# Nanobody mutations against an Olsenella NlpC/P60 protein

Target, an NlpC/P60 domain-containing protein from an unclassified Olsenella (possibly a single domain of it): MPETPQEPEQQPETPPSQGSGGHTPSGGGVATALAQVGKPYVLGTAGPDTFDCSGLVCYSYGYARGRTTYQMINSLKSTGDWKTSMSQLNYGDLIFTSSGHVGIYLGGGQLVHAATPAVGVVVANVWAFYGGGPY

Starting nanobody (VHH): QVQLQESGGGLVQAGGSLRLSCAASGSTSNIEIMDWDRQAPGKQRELVATISRGGQIYYADSVKGRFTISRDNAKNTVYLQMNSLKPEDTAVYYCNANGYRGLTDQIDYWGQGTQVTVSS

The two are predicted to dock like this:
Amino acid sequence: MPETPQEPEQQPETPPSQGSGGHTPSGGGVATALAQVGKPYVLGTAGPDTFDCSGLVCYSYGYARGRTTYQMINSLKSTGDWKTSMSQLNYGDLIFTSSGHVGIYLGGGQLVHAATPAVGVVVANVWAFYGGGPY
Amino acid sequence: QVQLQESGGGLVQAGGSLRLSCAASGSTSNIEIMDWDRQAPGKQRELVATISRGGQIYYADSVKGRFTISRDNAKNTVYLQMNSLKPEDTAVYYCNANGYRGLTDQIDYWGQGTQVTVSS
Repeated sequence: MPETPQEPEQQPETPPSQGSGGHTPSGGGVATALAQVGKPYVLGTAGPDTFDCSGLVCYSYGYARGRTTYQMINSLKSTGDWKTSMSQLNYGDLIFTSSGHVGIYLGGGQLVHAATPAVGVVVANVWAFYGGGPY
Repeated sequence: QVQLQESGGGLVQAGGSLRLSCAASGSTSNIEIMDWDRQAPGKQRELVATISRGGQIYYADSVKGRFTISRDNAKNTVYLQMNSLKPEDTAVYYCNANGYRGLTDQIDYWGQGTQVTVSS
């Protein structure tokens, strides 16, 4: 089942400053992820009812970069897309807070992610940065 | 901490079948996801199929309908039944097991790979 038949349009954007507000490129991935806010976190799941961190990415963007955070990191590195500075990220890029945790960057220092079993899928402030890149 | 033992690769004629196995041993209680990836020469590694402990499955479009992933949780073993093989399926196939450290952080374990070669 293809999850990514369409790529979001890539346009230059001014990265948003820390805080609210940022430019939203058109595309289905971020909108799909945001629609899952409020749903539970369950390890090993990729939707539609429950998610883990990389499962939310797979649900939103498909499986072209793998299923696990490590596979996604390796994929980004292999395509030359791995970024080591948060200032290089655009809205909708993957953002890794550790090698084992991923969300979707919303600009303005925010991400959407499946956080923990106690919290579920939420929008939150980015609290740590390991790396990231465009899906 | 977790060791993966792959088997079942080899040479097969186009249209043929192979069955890959990957057994996980060691500290396996926190393994949630087991997958098969593949990498052909000069190509990027790609996910072929994934299965969770609860049985949630995904297949890459290129193998859907031809490959079947299955899992024996009691044996911590994942299988890939590969039918109707094509020369394009020629690759090193890697087993991956994904566990969790703490509540949510993922950690991967990888096998050394097994060669599958499909002749036309």

The site combined a target loop running from Tyr41 to Gly47, a stretch from Tyr63 through the helical residues Thr69, Tyr70 and Gln71, and a patch around Ser54, Ser98, Gly100 and Thr116. The nanobody met it with all three CDR loops and part of its framework. Numbering is sequential along each chain and follows no antibody scheme.

All structures and binding outcomes here were predicted by computer, and none was measured. Each variant carried one mutation in the binder and was compared with the parent sequence, meaning the best design up to that point.

## Contacts of the three CDR loops

The first variant, I33V, shortened the binder's Ile33, a CDR1 residue that rested against the target's Gly44 and Arg67. It was predicted to diminish binding sharply. No reliable bound arrangement emerged, so there were no new contacts to interpret. Valine has one carbon fewer than isoleucine, and that extra reach may have been needed to meet the target.

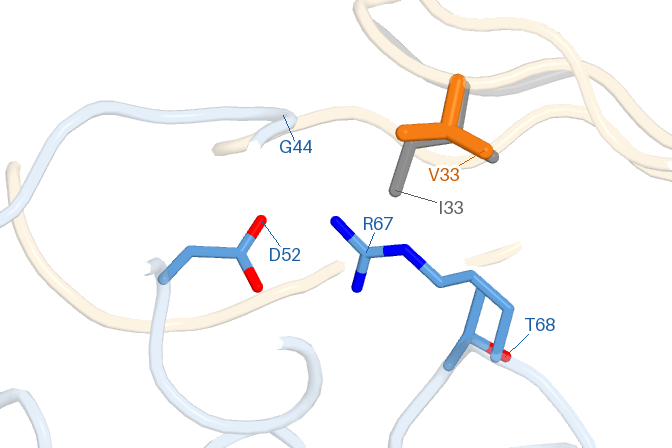
I33V near Gly44, Arg67 and Thr68, with the old side chain in gray, the new one in orange and target residues in blue. These views use one predicted model apiece and draw its polar contacts as dashes; the text goes by what most predictions agree on, which may be fewer bonds.

In CDR3, D105Y replaced an aspartate that hydrogen-bonded to the target's Ser98 and touched Gly100. This variant underperformed badly in silico. Tyrosine leaned on Ser98 without the hydrogen bond, while the binder's Gln106 and Trp110 lost their packing against the target's Thr69 and Gln71, respectively. The bulky ring probably made a poor substitute for a carboxylate and unsettled other contacts.

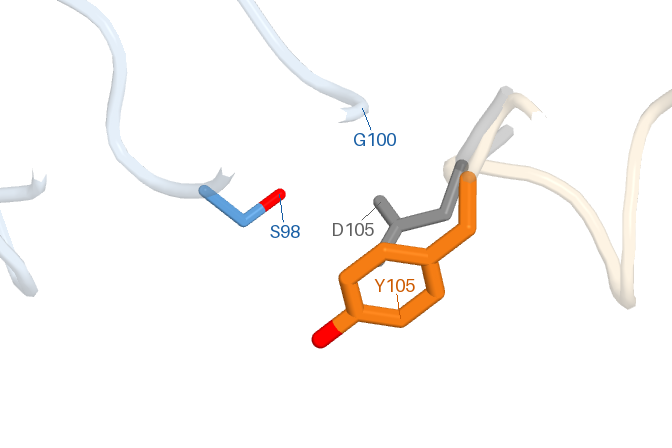
D105Y beside the target's Ser98 and Gly100, with the old binder laid onto the new pose.

The binder's Asp35, in CDR1, formed a hydrogen bond with the target's Gln71. Exchanging it for a longer, neutral residue in D35Q was expected to reduce affinity. Glutamine still bonded to Gln71, but the nanobody shifted on the target, perhaps to make room for the added length.

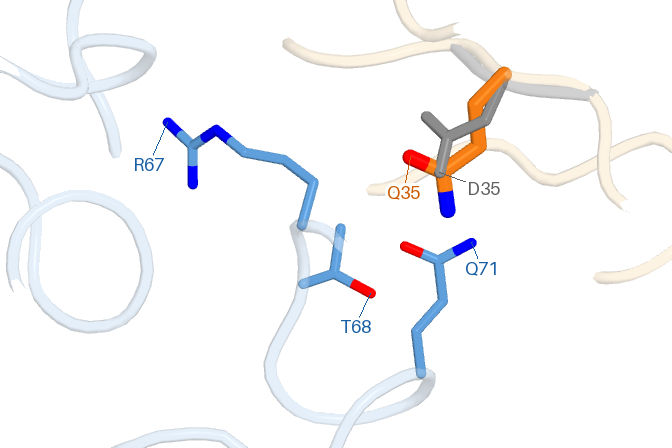
D35Q with the target's Arg67, Thr68 and Gln71, the old binder superimposed on the new pose.

Q56M altered CDR2, where Gln56 hydrogen-bonded to the target backbone at Ala46 and Gly47. The mutation was predicted to weaken binding greatly, and the complex could not be modelled with confidence. Methionine is about as long as glutamine but lacks its amide, so it likely left that backbone without a polar partner.

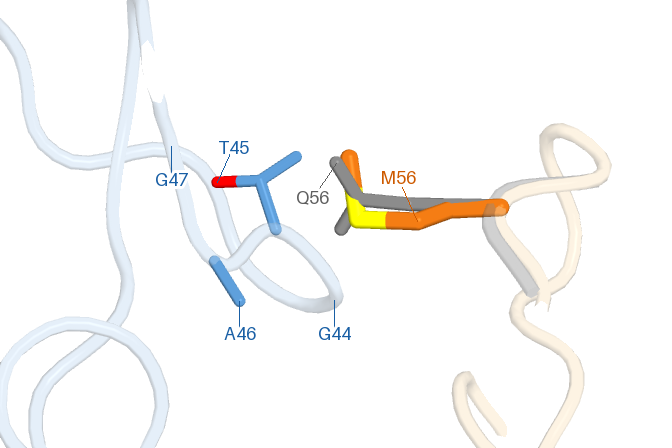
Q56M alongside the target loop from Gly44 to Gly47.

Nearby, the binder's Tyr58 lay against the target's Tyr63, and Y58H gave it a smaller ring. This variant outperformed the parent sequence in silico and took its place. Histidine kept the Tyr63 contact. Elsewhere, the binder's Gln56 gained contact with the target's Thr45, and its Asp105 lost contact with Gly100. A smaller ring may have let CDR2 settle more closely, though the contacts offered no firm explanation.

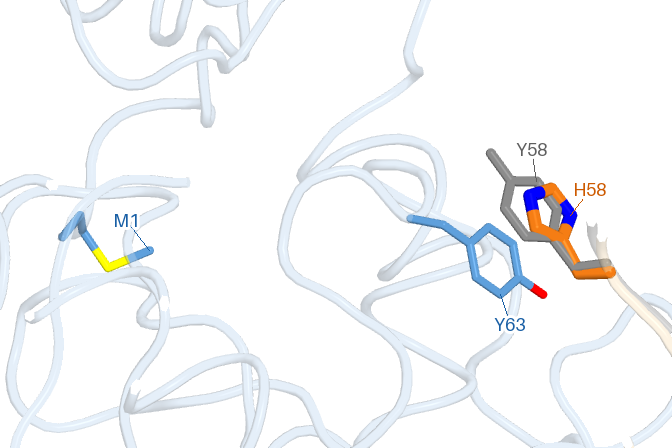
Y58H shown with the target's Tyr63 and Met1.

D108Q changed a CDR3 aspartate that hydrogen-bonded to the target's Thr68 and sat against Tyr70. It was predicted to boost binding and was carried forward alongside His58. Glutamine made the same contacts, so the gain came with no new partner. A longer, uncharged amide may have reached Thr68 more comfortably, or been easier to shield from water beside an aromatic ring.

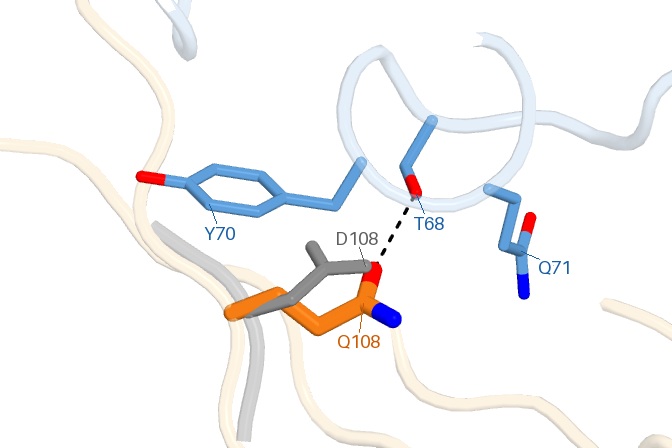
D108Q next to the target's Thr68, Tyr70 and Gln71.

At this stage the binder's Asp105 contacted the target only through its hydrogen bond to Ser98. D105E, which lengthened the side chain and kept its charge, was expected to enhance affinity and joined His58 and Gln108 in the parent sequence. Glutamate held the Ser98 bond and restored contact with the target's Gly100, although the framework residue Asp37 lost its hydrogen bond to the target's Gln71. Together with the tyrosine result, this suggested that extra reach suited the position when the side chain stayed slim and acidic.

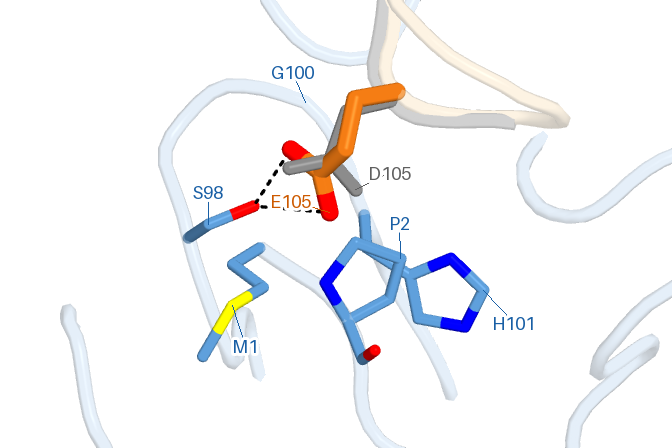
D105E among the target's Ser98, Gly100 and His101.

## Around the target's Thr68, Tyr70 and Gln71

D35Y put an aromatic ring in place of the binder's Asp35, the hydrogen-bond partner of the target's Gln71. It was expected to hurt binding severely. Tyrosine pressed against Thr68 and Gln71 but did not form the bond. Bulk apparently could not stand in for a short polar contact here.

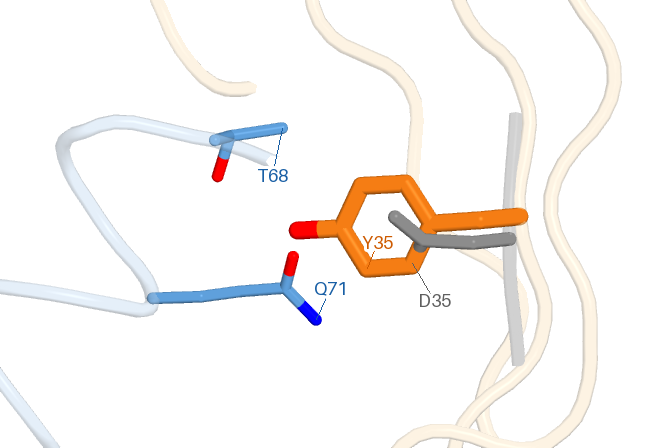
D35Y facing the target's Thr68 and Gln71.

The binder's Gln108 bonded to the target's Thr68 and rested on Tyr70. With Q108F, predicted binding weakened substantially. Phenylalanine touched both residues, but its side chain cannot make the hydrogen bond, and the binder's Gln106 also lost a backbone hydrogen bond with Tyr70. Placing a ring beside the target's tyrosine evidently did not repay those polar losses.

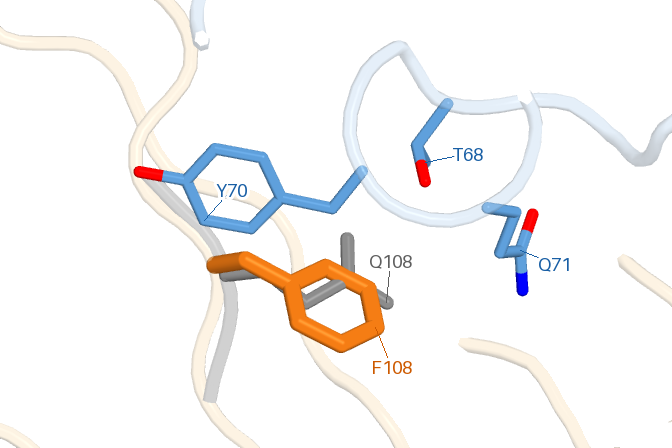
Q108F with the target's Thr68, Tyr70 and Gln71.

Q108W tried a larger ring in place of the same glutamine and its contacts with Thr68 and Tyr70. The variant underperformed the parent sequence by a wide margin in silico. Tryptophan hydrogen-bonded to the target's Thr69 instead and lay against Thr69, Tyr70, Ile73 and Ser99. The pose moved, bringing the binder's Ile33 against the target's Thr68 and its Leu103 against Pro117. Both aromatic mutations gave up the Thr68 bond and cost Gln106 its backbone bond with Tyr70, which probably mattered more than the added surface.

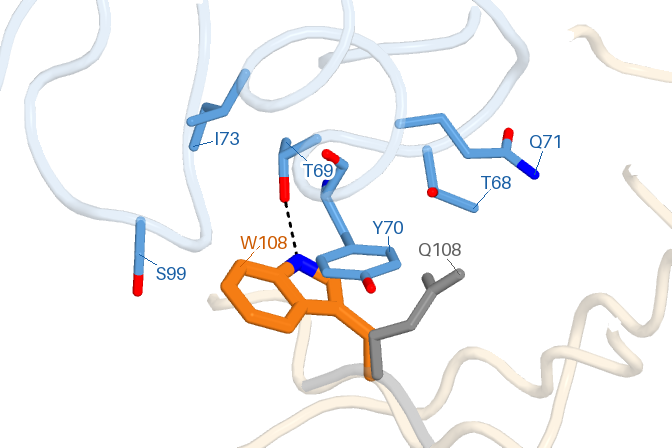
Q108W amid the target's Thr68, Thr69, Tyr70, Ile73 and Ser99.

D35E kept the charge of the binder's Asp35 while lengthening the side chain that bonded to the target's Gln71. A large drop in affinity was predicted. Glutamate preserved that hydrogen bond, and the binder's Asp37 regained its own bond to Gln71, so the contacts did not account for the drop. As with glutamine, the side chain may simply have been too long. The same substitution had been favorable at position 105, so even a conservative change depended on its surroundings.

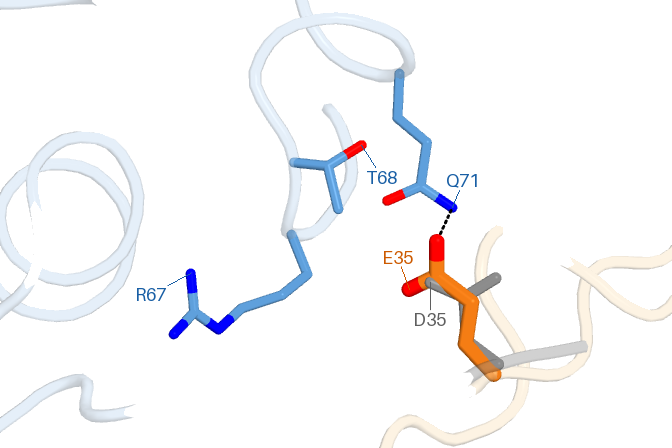
D35E near the target's Arg67, Thr68 and Gln71.

## CDR1 and CDR2 against the target's loops and Gln71

S52G removed the side chain of the binder's Ser52, which nestled against the target's Gly44. It was predicted to diminish binding. Glycine only grazed Gly44, and the binder's Glu32 lost its own contact with that residue. The small serine likely filled a gap, and glycine may also have made CDR2 more flexible.

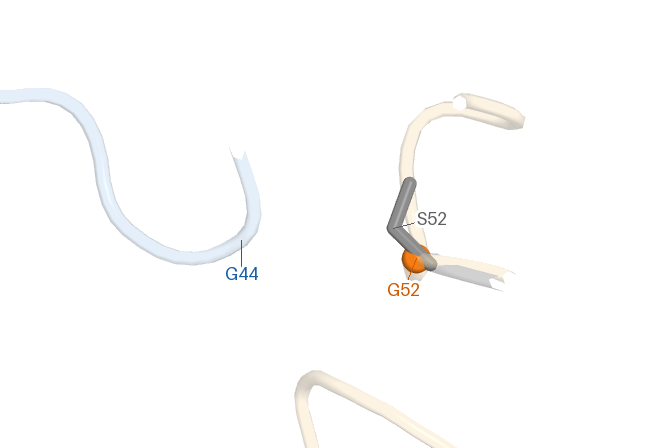
S52G opposite the target's Gly44.

In the parent sequence, Gln56 touched the target's Thr45 and hydrogen-bonded to the backbone of Ala46. Q56W was expected to reduce affinity considerably. Tryptophan lay against the target's Ala46 and Tyr63, with no backbone bond. Since methionine had also fared poorly, the polar amide seemed more valuable here than hydrophobic surface of either shape.

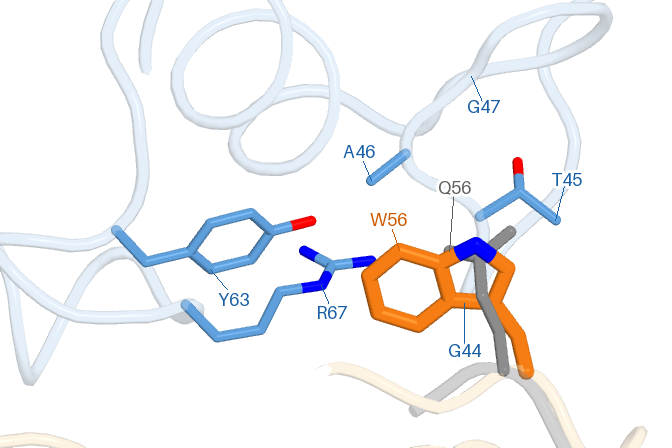
Q56W with the target's Thr45, Ala46, Gly47 and Tyr63.

D35N preserved the size of the binder's Asp35, the partner of the target's Gln71, while removing its charge. This variant underperformed in silico. Asparagine made only glancing contact with the target's Arg67, Thr68 and Gln71. The binder's Asp37 again bonded to Gln71, but its Trp110 lost contact with Tyr70. Across the variants at position 35, neither size nor charge alone sufficed, which suggested that the short carboxylate itself was the best fit.

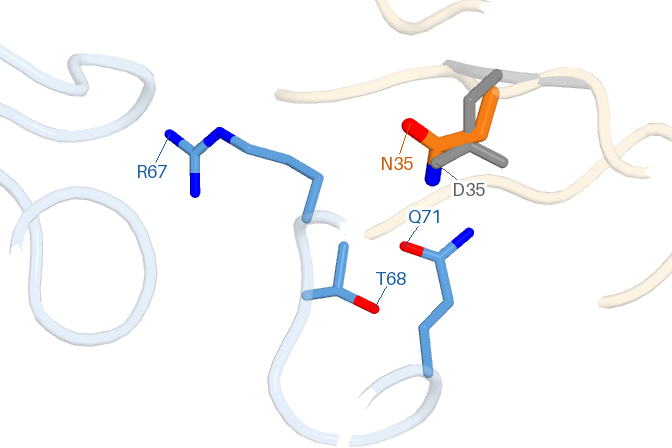
D35N beside the target's Arg67, Thr68 and Gln71.

The CDR1 residue Glu32 lay across the target's Leu43 and Gly44. Replacing it with a hydrophobic ring in E32F was predicted to weaken binding. Phenylalanine kept the Leu43 contact but lost Gly44, while the binder's Asp37 recovered its bond to the target's Gln71. Leucine would seem a natural partner for phenylalanine, but a flexible glutamate may have followed this loop better.

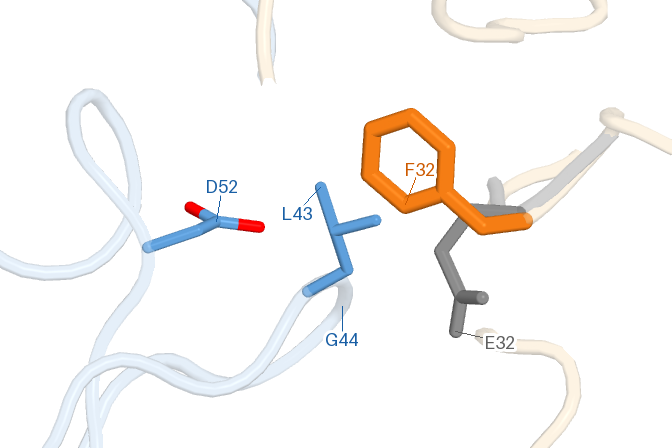
E32F near the target's Leu43, Gly44 and Asp52.

## CDR3 from its base to its tip

N98D introduced a negative charge at the binder's Asn98, which sat against the target's Thr68. It was expected to hurt binding a great deal. The Thr68 contact remained and the bond from the binder's Asp37 to the target's Gln71 returned, so the contacts left the result unexplained. One possibility was the cost of shielding a charge from water without a compensating partner.

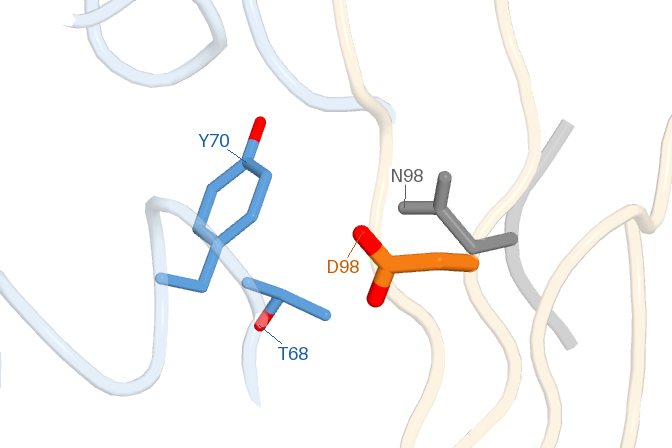
N98D with the target's Thr68 and Tyr70.

The binder's Thr104 touched the target's Tyr41 and Thr116. T104P was predicted to diminish binding markedly. Proline kept both contacts and added the target's His101, the binder's Leu103 met Leu43, and its Asp37 bonded to Gln71 once more. The contacts therefore showed no obvious cause. Proline restricts the backbone and lacks both an amide hydrogen and threonine's hydroxyl, so it may have strained CDR3.

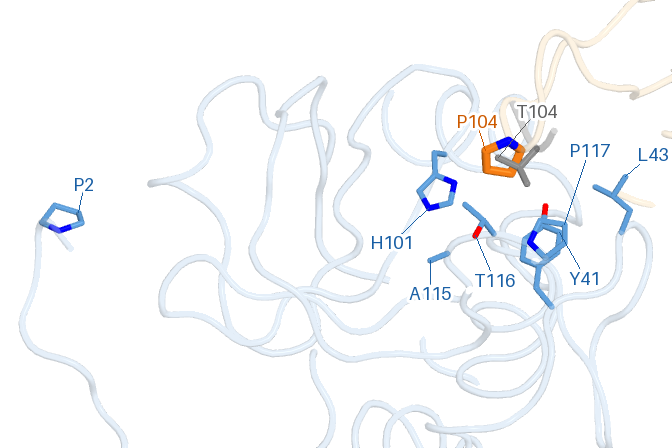
T104P among the target's Tyr41, His101 and Thr116.

L103I moved the branch point of the binder's Leu103, which only brushed the target's Leu43. Predicted binding was essentially unchanged, and the parent sequence was retained. Isoleucine rested against the target's Pro117 instead. This lightly engaged position seemed to accept either hydrophobic shape.

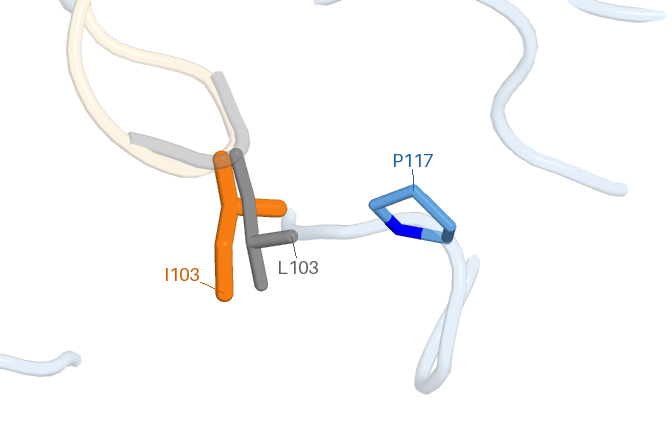
L103I next to the target's Pro117.

## The resulting design

The best design combined Y58H, D108Q and D105E. It far outperformed the starting nanobody in silico, and its interface was modelled with confidence.

Final sequence: QVQLQESGGGLVQAGGSLRLSCAASGSTSNIEIMDWDRQAPGKQRELVATISRGGQIHYADSVKGRFTISRDNAKNTVYLQMNSLKPEDTAVYYCNANGYRGLTEQIQYWGQGTQVTVSS

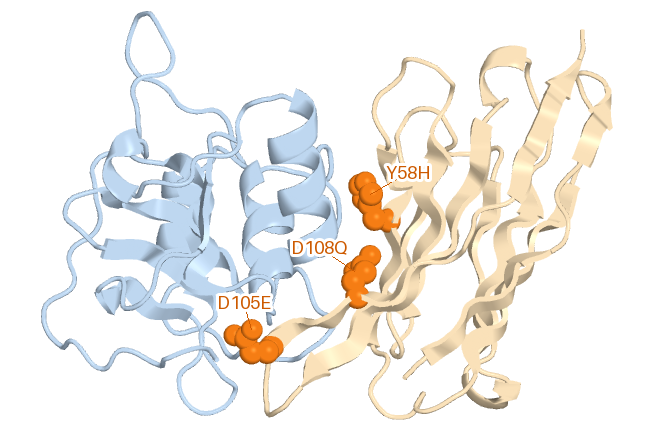
The whole final complex, with the target in pale blue, the binder in pale orange and the side chains that differ from the start as orange spheres.

## What the target favored in a binder

Around the target's Thr68, Tyr70 and Gln71, the predictions favored closely sized polar side chains on the binder: a short carboxylate at position 35 and neutral amides at 98 and 108. A slim, longer acid at 105 suited the target's Ser98 and Gly100. The binder's Gln106 was never mutated, but it linked the target's Ser54, Thr69, Tyr70 and Gly100, and variants that disturbed it scored poorly.

Along the target loop around Gly44, the predictions favored a flexible glutamate at binder position 32, isoleucine's full length at 33, a small serine at 52 and glutamine at 56 to bond with the backbone. Histidine at 58 was preferred to tyrosine against the target's Tyr63, while position 103 tolerated leucine or isoleucine.

The predictions disfavored aromatic rings at binder positions 32, 35, 56, 105 and 108, along with extra length at 35, a negative charge at 98 and proline at 104. Additional contacts alone were a poor guide. The favorable mutations were modest changes in size or charge that kept the residue's existing partners.